The target is the phosphocarrier protein HPr from Fibrobacterota: MITKIFTVSNKLGIHARPAGMIVDITGQAKSDVSIVFEGSKANAKSILNVMMLAIPAGSEVKFEIDGDDEELVVQQLEKLFDDHFNEEPC

The starting binder is a nanobody (VHH), numbered sequentially along its chain: EVQLVESGGGLVQPGGSLTLSCAASGSGFTFNLRAWYRQAPGKKRELVAGIVSGGLTVYMDSVKGRFTISRDNAKNSVYLQMNSLRAEDTAVYYCAALLSLDINDWYWGQGTLVTVSS

This is the structural model for those sequences.
């Protein structure tokens, strides 16, 4: 299992478009993927669960990734967060 | 001006039931997402349940089968039916609403206290 913390650095935070980009990665993963924000933990393969976390810009979020492809999944997520979801950075 | 107003909190015995309500005041906006969060003393705020305008729901694991979220779009209201209440459900319950999926502009209520105690 890999645990990784990312910073949400796009200006709008985790709205539908970034949530969809996350699920595009996690939905194809063989690994179980959870996203944790404040007191809430959710299935990162569900766009609705990701959006309900109400994650604003500037937040730290934790991913818990457990499976055969966990290293690939973390690399894909890292690039996505590092690129600010291809949106205006905050 | 949009305001969310929670009601229905109170003191209840373990095993009891309560219904929370949250009305949105303002123009006739239909919020895309409605949710209930809770925060117990000394703990972080946590998502309890959420519902989209189309009726799909999500629940945190510890409340599945005990709590039911529902919405009435005509009254611009969301409800939380809480059954089989436990002491660990004691918290301030907040409703939250997101107007559109394309913006991350969540509205929050002031909270209503639920105490589960003998």

All structures here are predicted, and every statement about binding is computed from them rather than measured.

## Round 1: W106M

The first change replaces W106, in the binder's CDR3 loop, with methionine. The tryptophan rests against the target's M52 and A54. Computed binding goes down sharply, and the starting design remains the incumbent, the best design so far.

The variant cannot be placed on the target with confidence, so there are no new contacts to read. Methionine is also hydrophobic, but a thin, flexible chain is probably a poor substitute for a broad, rigid ring.

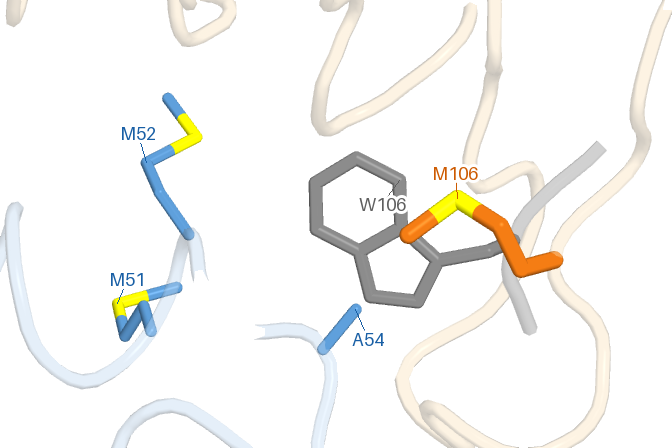
W106M beside the target's M51, M52 and A54, with the old side chain in gray, the new one in orange and target residues in blue. These views use one predicted model apiece and draw its polar contacts as dashes; some don't hold up in repeat predictions, and the text doesn't count them.

## Round 2: I103T

I103, also in CDR3, only grazes the target's H15. With threonine in its place, computed binding goes up, and the variant becomes the incumbent.

T103 makes the same faint contact, so the contacts do not explain the gain. One possibility is that a smaller, polar side chain suits a position where isoleucine has little target surface to bury itself against.

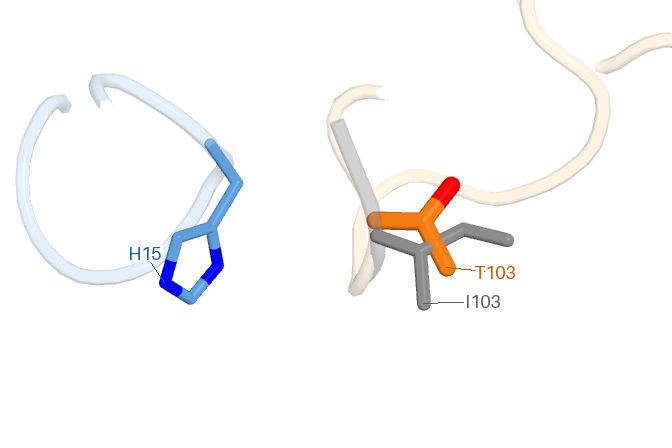
I103T with the target's H15.

## Round 3: G50Y

In the binder's CDR2, G50 lies just within reach of the target's M52. Changing it to tyrosine sends computed binding far down, and the incumbent stays.

No reliable arrangement of the complex emerges. Glycine has only a hydrogen for a side chain, and an aromatic ring may simply not fit. A residue with little contact can still matter for the room it leaves.

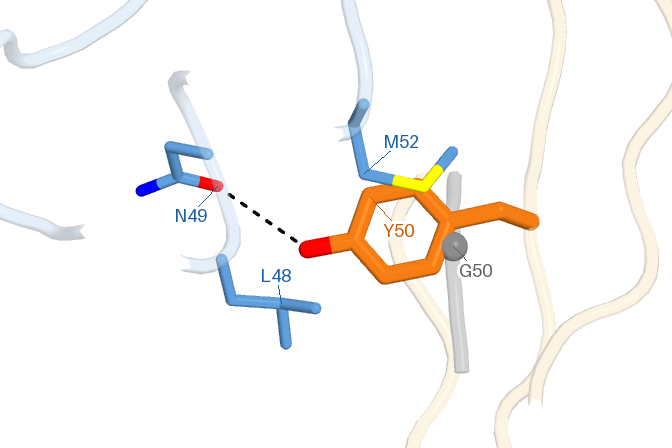
G50Y near the target's L48, N49 and M52.

## Round 4: R34M and L56E

Two binder changes arrive together. R34 in CDR1, which brushes the target's M52, becomes methionine, while L56 in CDR2, which leans on the target's L48, becomes glutamate. Computed binding rises, and both are carried forward.

M34 and E56 keep the contacts of the residues they replace, and the binder's V58 gains packing against the target's M52. Glutamate may use its carbon stem to touch L48 while its charge faces water, and methionine may sit more comfortably than a charged arginine. Neither change is tested alone, so the credit cannot be divided.

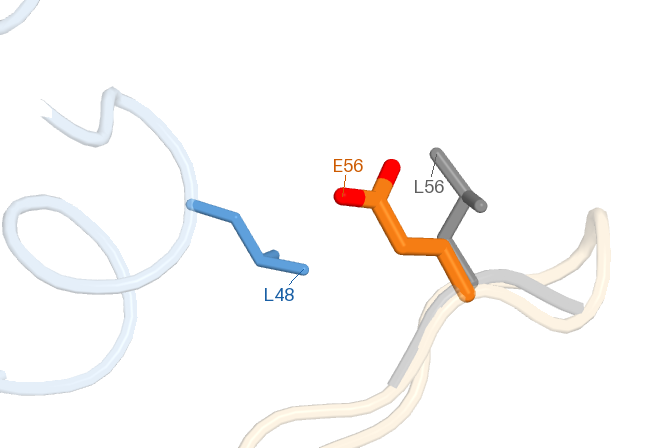
L56E beside the target's L48.

## Round 5: L33W

Tryptophan replaces L33 of CDR1, which nestles against the target's M51 and M52. The result is a large drop in computed binding, and the leucine is kept.

W33 reaches the target's L48 as well as both methionines, but the binder's Y37 loses its hydrogen bond to the backbone of the target's L53. The bulky ring plausibly disturbs the fit nearby, at a cost that the extra contact does not repay.

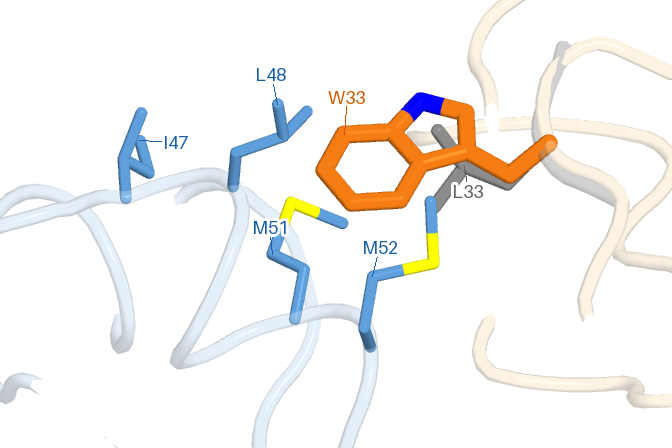
L33W among the target's I47, L48, M51 and M52.

## Round 6: V52N

The binder's V52, in CDR2, sits against the target's L48 and is changed to asparagine. Computed binding goes up, making this the new incumbent.

N52 touches the target's L48 and M52 only lightly, so closer packing does not account for the improvement. A polar amide might be better suited to a partly exposed spot, or might favor a useful loop shape, but the contacts establish neither.

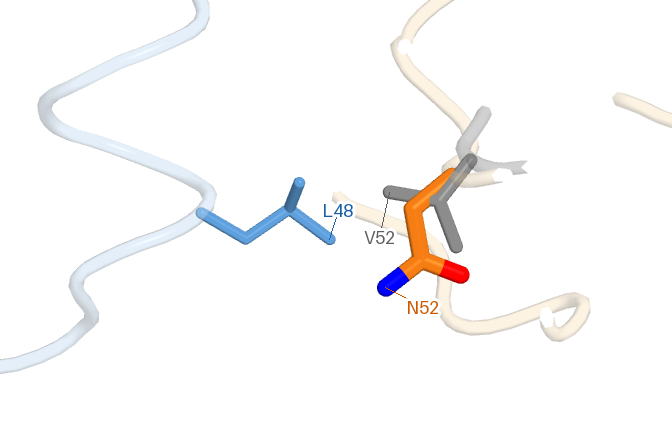
V52N next to the target's L48.

## Round 7: D102S

D102 in CDR3 uses its backbone to hydrogen-bond to the target's H15. Serine here leaves computed binding about level, and the incumbent keeps its aspartate.

S102 forms the same bond. Because that bond comes from the main chain, it can survive a side-chain swap, and the negative charge appears to add little.

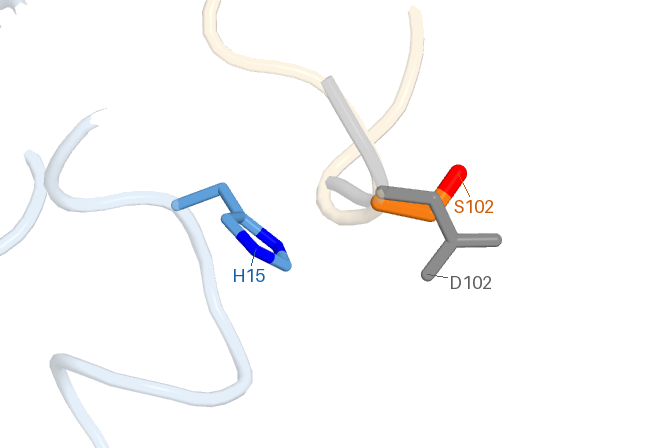
D102S with the target's H15.

## Round 8: N52R and T103I

This round puts arginine at the binder's N52, which skims the target's L48 and M52, and restores isoleucine at the binder's T103, which skims the target's H15. Computed binding falls, and neither change is kept.

Both new residues make the same marginal contacts as before, offering no explanation. Undoing the favorable change of round 2 probably contributes, so the loss cannot be pinned on the arginine.

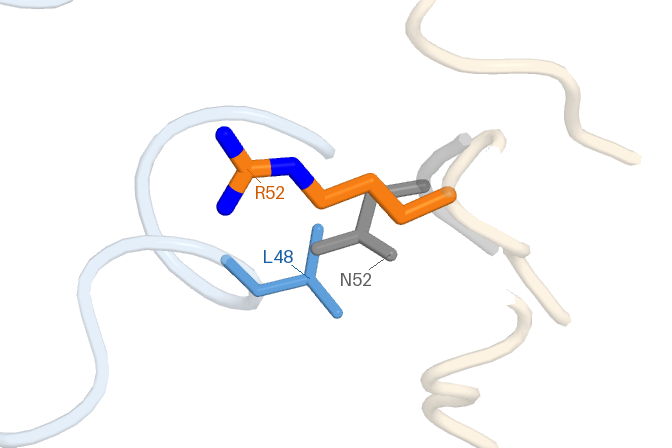
N52R beside the target's L48.

## Round 9: G50N

The binder's G50, with its slight contact to the target's M52, now becomes asparagine. Computed binding goes down steeply, and glycine stays.

N50 lies against the target's L48 and hydrogen-bonds to its backbone, but the nanobody now docks differently. Together with the tyrosine result, this suggests that the incumbent's arrangement has little room for a side chain here. The new bond belongs to a different fit and cannot be counted as an addition to the old interface.

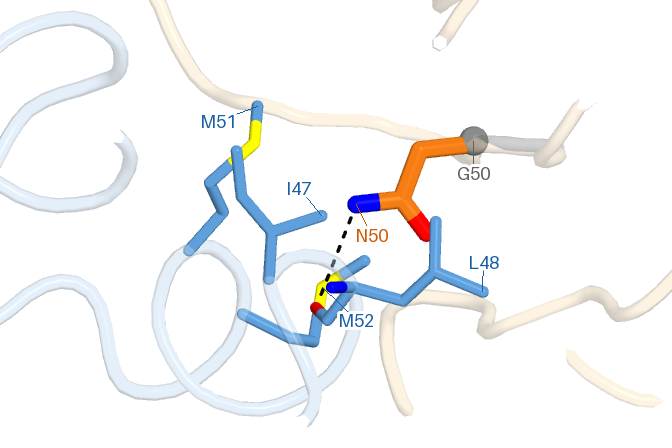
G50N, with the old binder laid onto the new pose, near the target's I47, L48, M51 and M52.

## Round 10: T57D

Aspartate takes the place of T57, a CDR2 residue at the fringe of the target's L48. Computed binding hardly moves, so the incumbent stands.

D57 is just as peripheral. The position seems to engage the target too little for an added charge to matter.

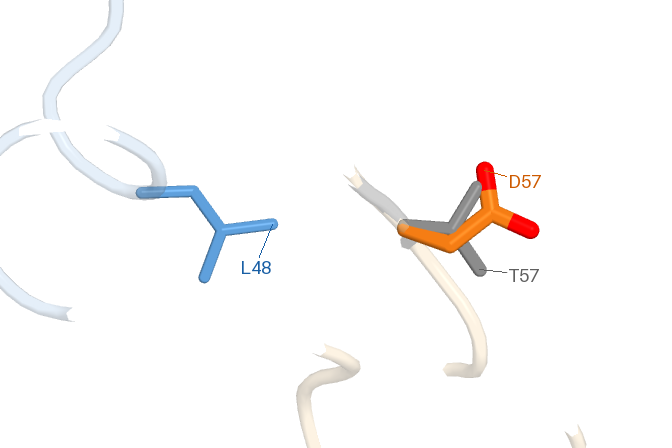
T57D near the target's L48.

## Round 11: N104T

In the incumbent, N104 of CDR3 hydrogen-bonds to the backbone of the target's I55. After a change to threonine, computed binding is about the same, and asparagine is retained.

The contacts do shift: T104 bonds to the backbone of the target's L12 and lies against G13, I14 and H15 in the same loop. The likely reading is an even trade, with a hold on one target loop exchanged for a hold on another.

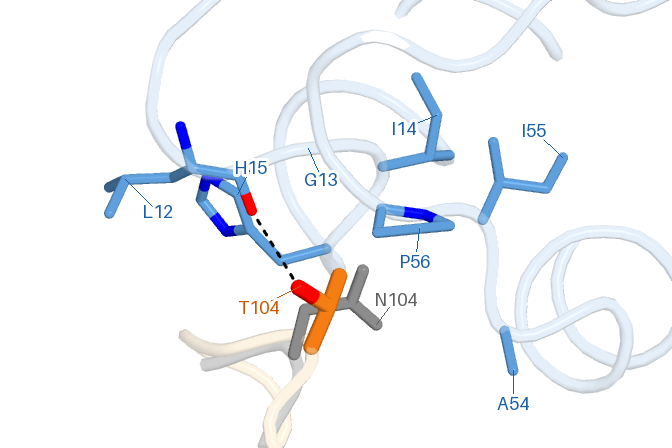
N104T with the target's L12 to H15 and A54 to P56.

## Round 12: L33F

The binder's L33, seated on the target's M51 and M52, is changed to phenylalanine. Computed binding goes down, and the incumbent is unchanged.

Like tryptophan, F33 adds contact with the target's L48 while keeping both methionines. The ordering suggests a limit on size or shape: leucine fares best, phenylalanine worse and the still larger tryptophan much worse.

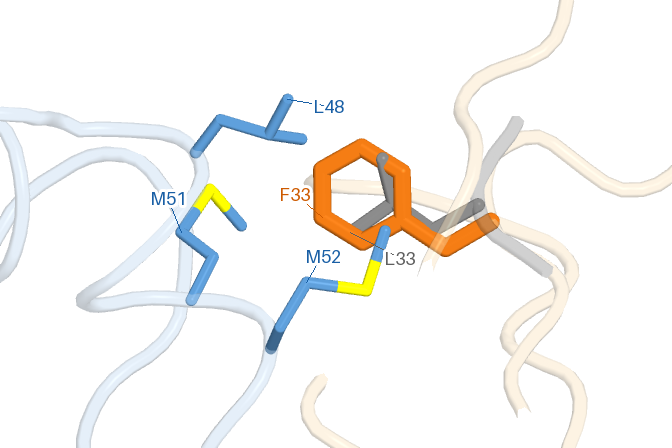
L33F against the target's L48, M51 and M52.

## Round 13: T103R

Arginine replaces the binder's T103, which has only glancing contact with the target's H15. Computed binding holds roughly steady, and threonine stays.

R103 remains at the edge of H15, while the binder's N104 picks up a hydrogen bond to the backbone of the target's L12, without evident benefit. Threonine and arginine differ greatly in size yet fare alike, so polarity may explain threonine's advantage over isoleucine better than size does.

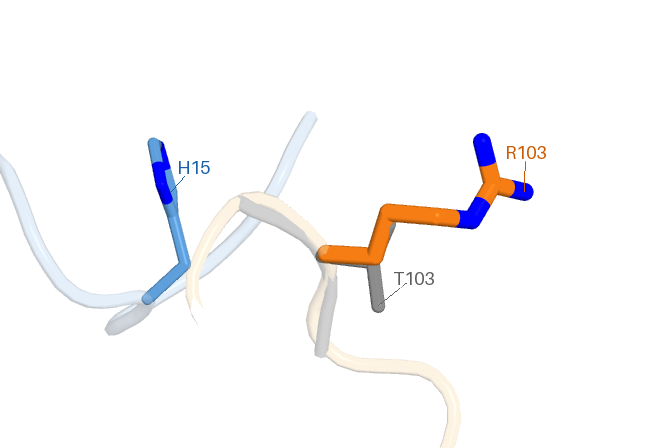
T103R beside the target's H15.

## Round 14: G28N

G28 in CDR1, which has no consistent contact with the target, becomes asparagine. There is no appreciable shift in computed binding, and the change is not adopted.

N28 does not engage the target either. The same substitution is very costly at binder position 50, which suggests that a glycine's importance depends on how closely it is hemmed in.

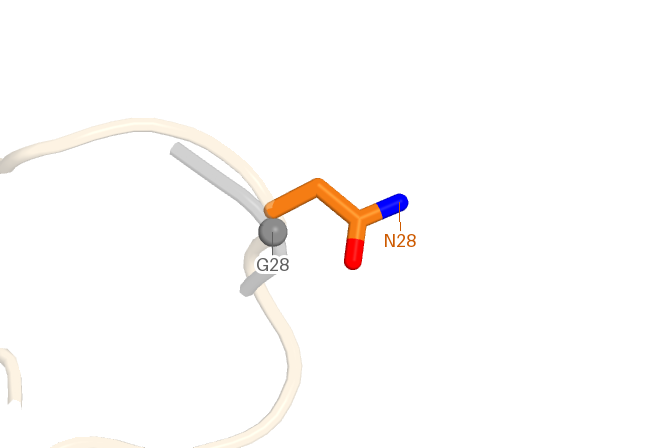
G28N, with no target residue close enough to be drawn.

## Round 15: W106V

Valine is tried in place of the binder's W106, whose ring covers the target's M52 and A54. Computed binding plunges, and the tryptophan remains.

As with methionine, the prediction fails to settle on a trustworthy complex. Two smaller hydrophobic residues now fare badly here, supporting the inference that the ring's area and shape matter beyond its hydrophobicity.

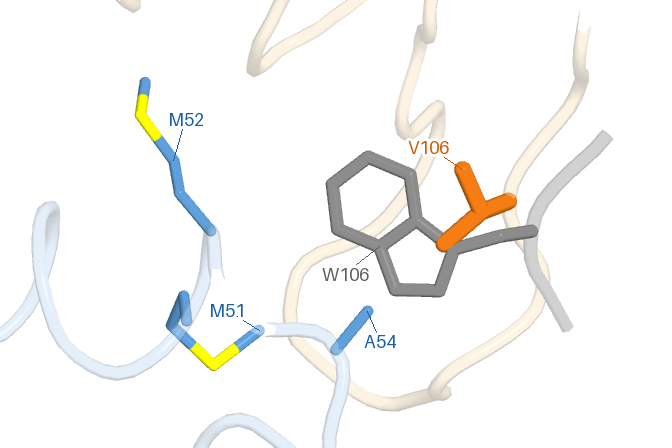
W106V near the target's M51, M52 and A54.

## Round 16: L101S

L101 in CDR3 presses its side chain against the target's M51 and shares a backbone-to-backbone hydrogen bond with the target's A16. With serine there, computed binding is essentially unchanged, and the incumbent keeps leucine.

S101 loses the packing but preserves the hydrogen bond. The leucine side chain therefore looks dispensable, and the position may contribute mainly through its main chain.

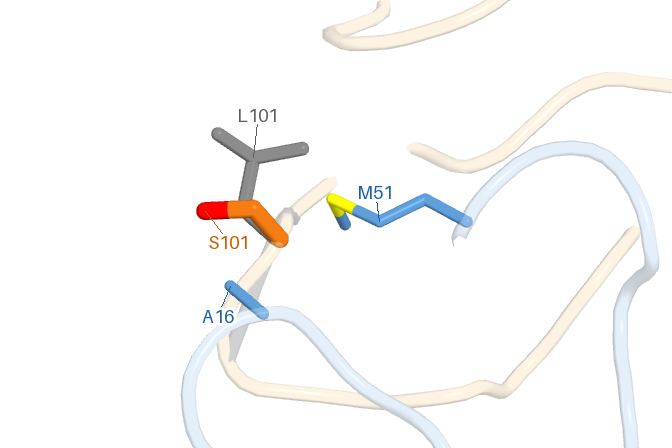
L101S with the target's A16 and M51.

## Round 17: D102N

The binder's D102, bonded through its backbone to the target's H15, is changed to asparagine, its neutral counterpart. Computed binding stays about where it is, and aspartate is retained.

N102 keeps the backbone bond. This agrees with the serine result and again suggests that the charge is not needed.

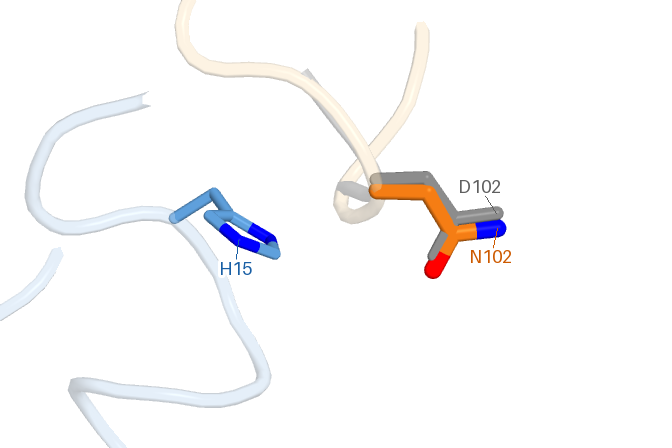
D102N beside the target's H15.

## The final design

The best design overall is the incumbent from round 6, carrying R34M, V52N, L56E and I103T. Its computed binding is far above that of the start, and its interface is predicted with confidence.

Its sequence is: EVQLVESGGGLVQPGGSLTLSCAASGSGFTFNLMAWYRQAPGKKRELVAGINSGGETVYMDSVKGRFTISRDNAKNSVYLQMNSLRAEDTAVYYCAALLSLDTNDWYWGQGTLVTVSS

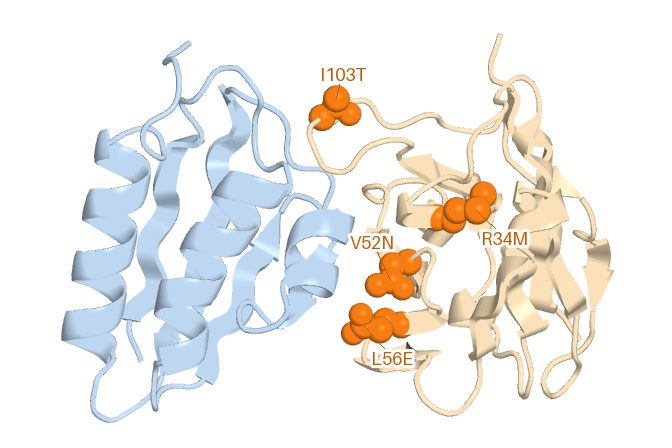
The whole final complex, with the target in pale blue, the binder in pale orange and the side chains that differ from the start as orange spheres.

## What this target wants from a binder

The predictions favor a binder that fits closely around the target's hydrophobic helical residues L48, M51 and M52 and the adjoining A54. Three binder positions stand out: a broad tryptophan at 106, a moderately sized leucine at 33, and a glycine at 50 that appears to leave necessary room. The binder's V58 adds packing on this patch. In the framework, Y37 hydrogen-bonds to the backbone of the target's M52 and L53, while binder residues K44, E46 and L47 meet the target's E38 to S40. These supporting positions are never varied, so their side-chain preferences are unknown.

CDR3 also holds the target's H15 and A16 through the backbone of binder positions 102 and 101, where the side chains tried make little difference. At binder position 104, asparagine and threonine each find a target backbone partner. Around the rim, the predictions favor polar binder residues: threonine or arginine at 103, and asparagine over valine at 52. The binder's E56 and M34 are supported only as a pair.

The changes to avoid, as far as predicted binding goes, are shrinking the binder's W106, putting an aromatic ring at 33 and filling the space at 50, even when a larger side chain appears to offer new contacts.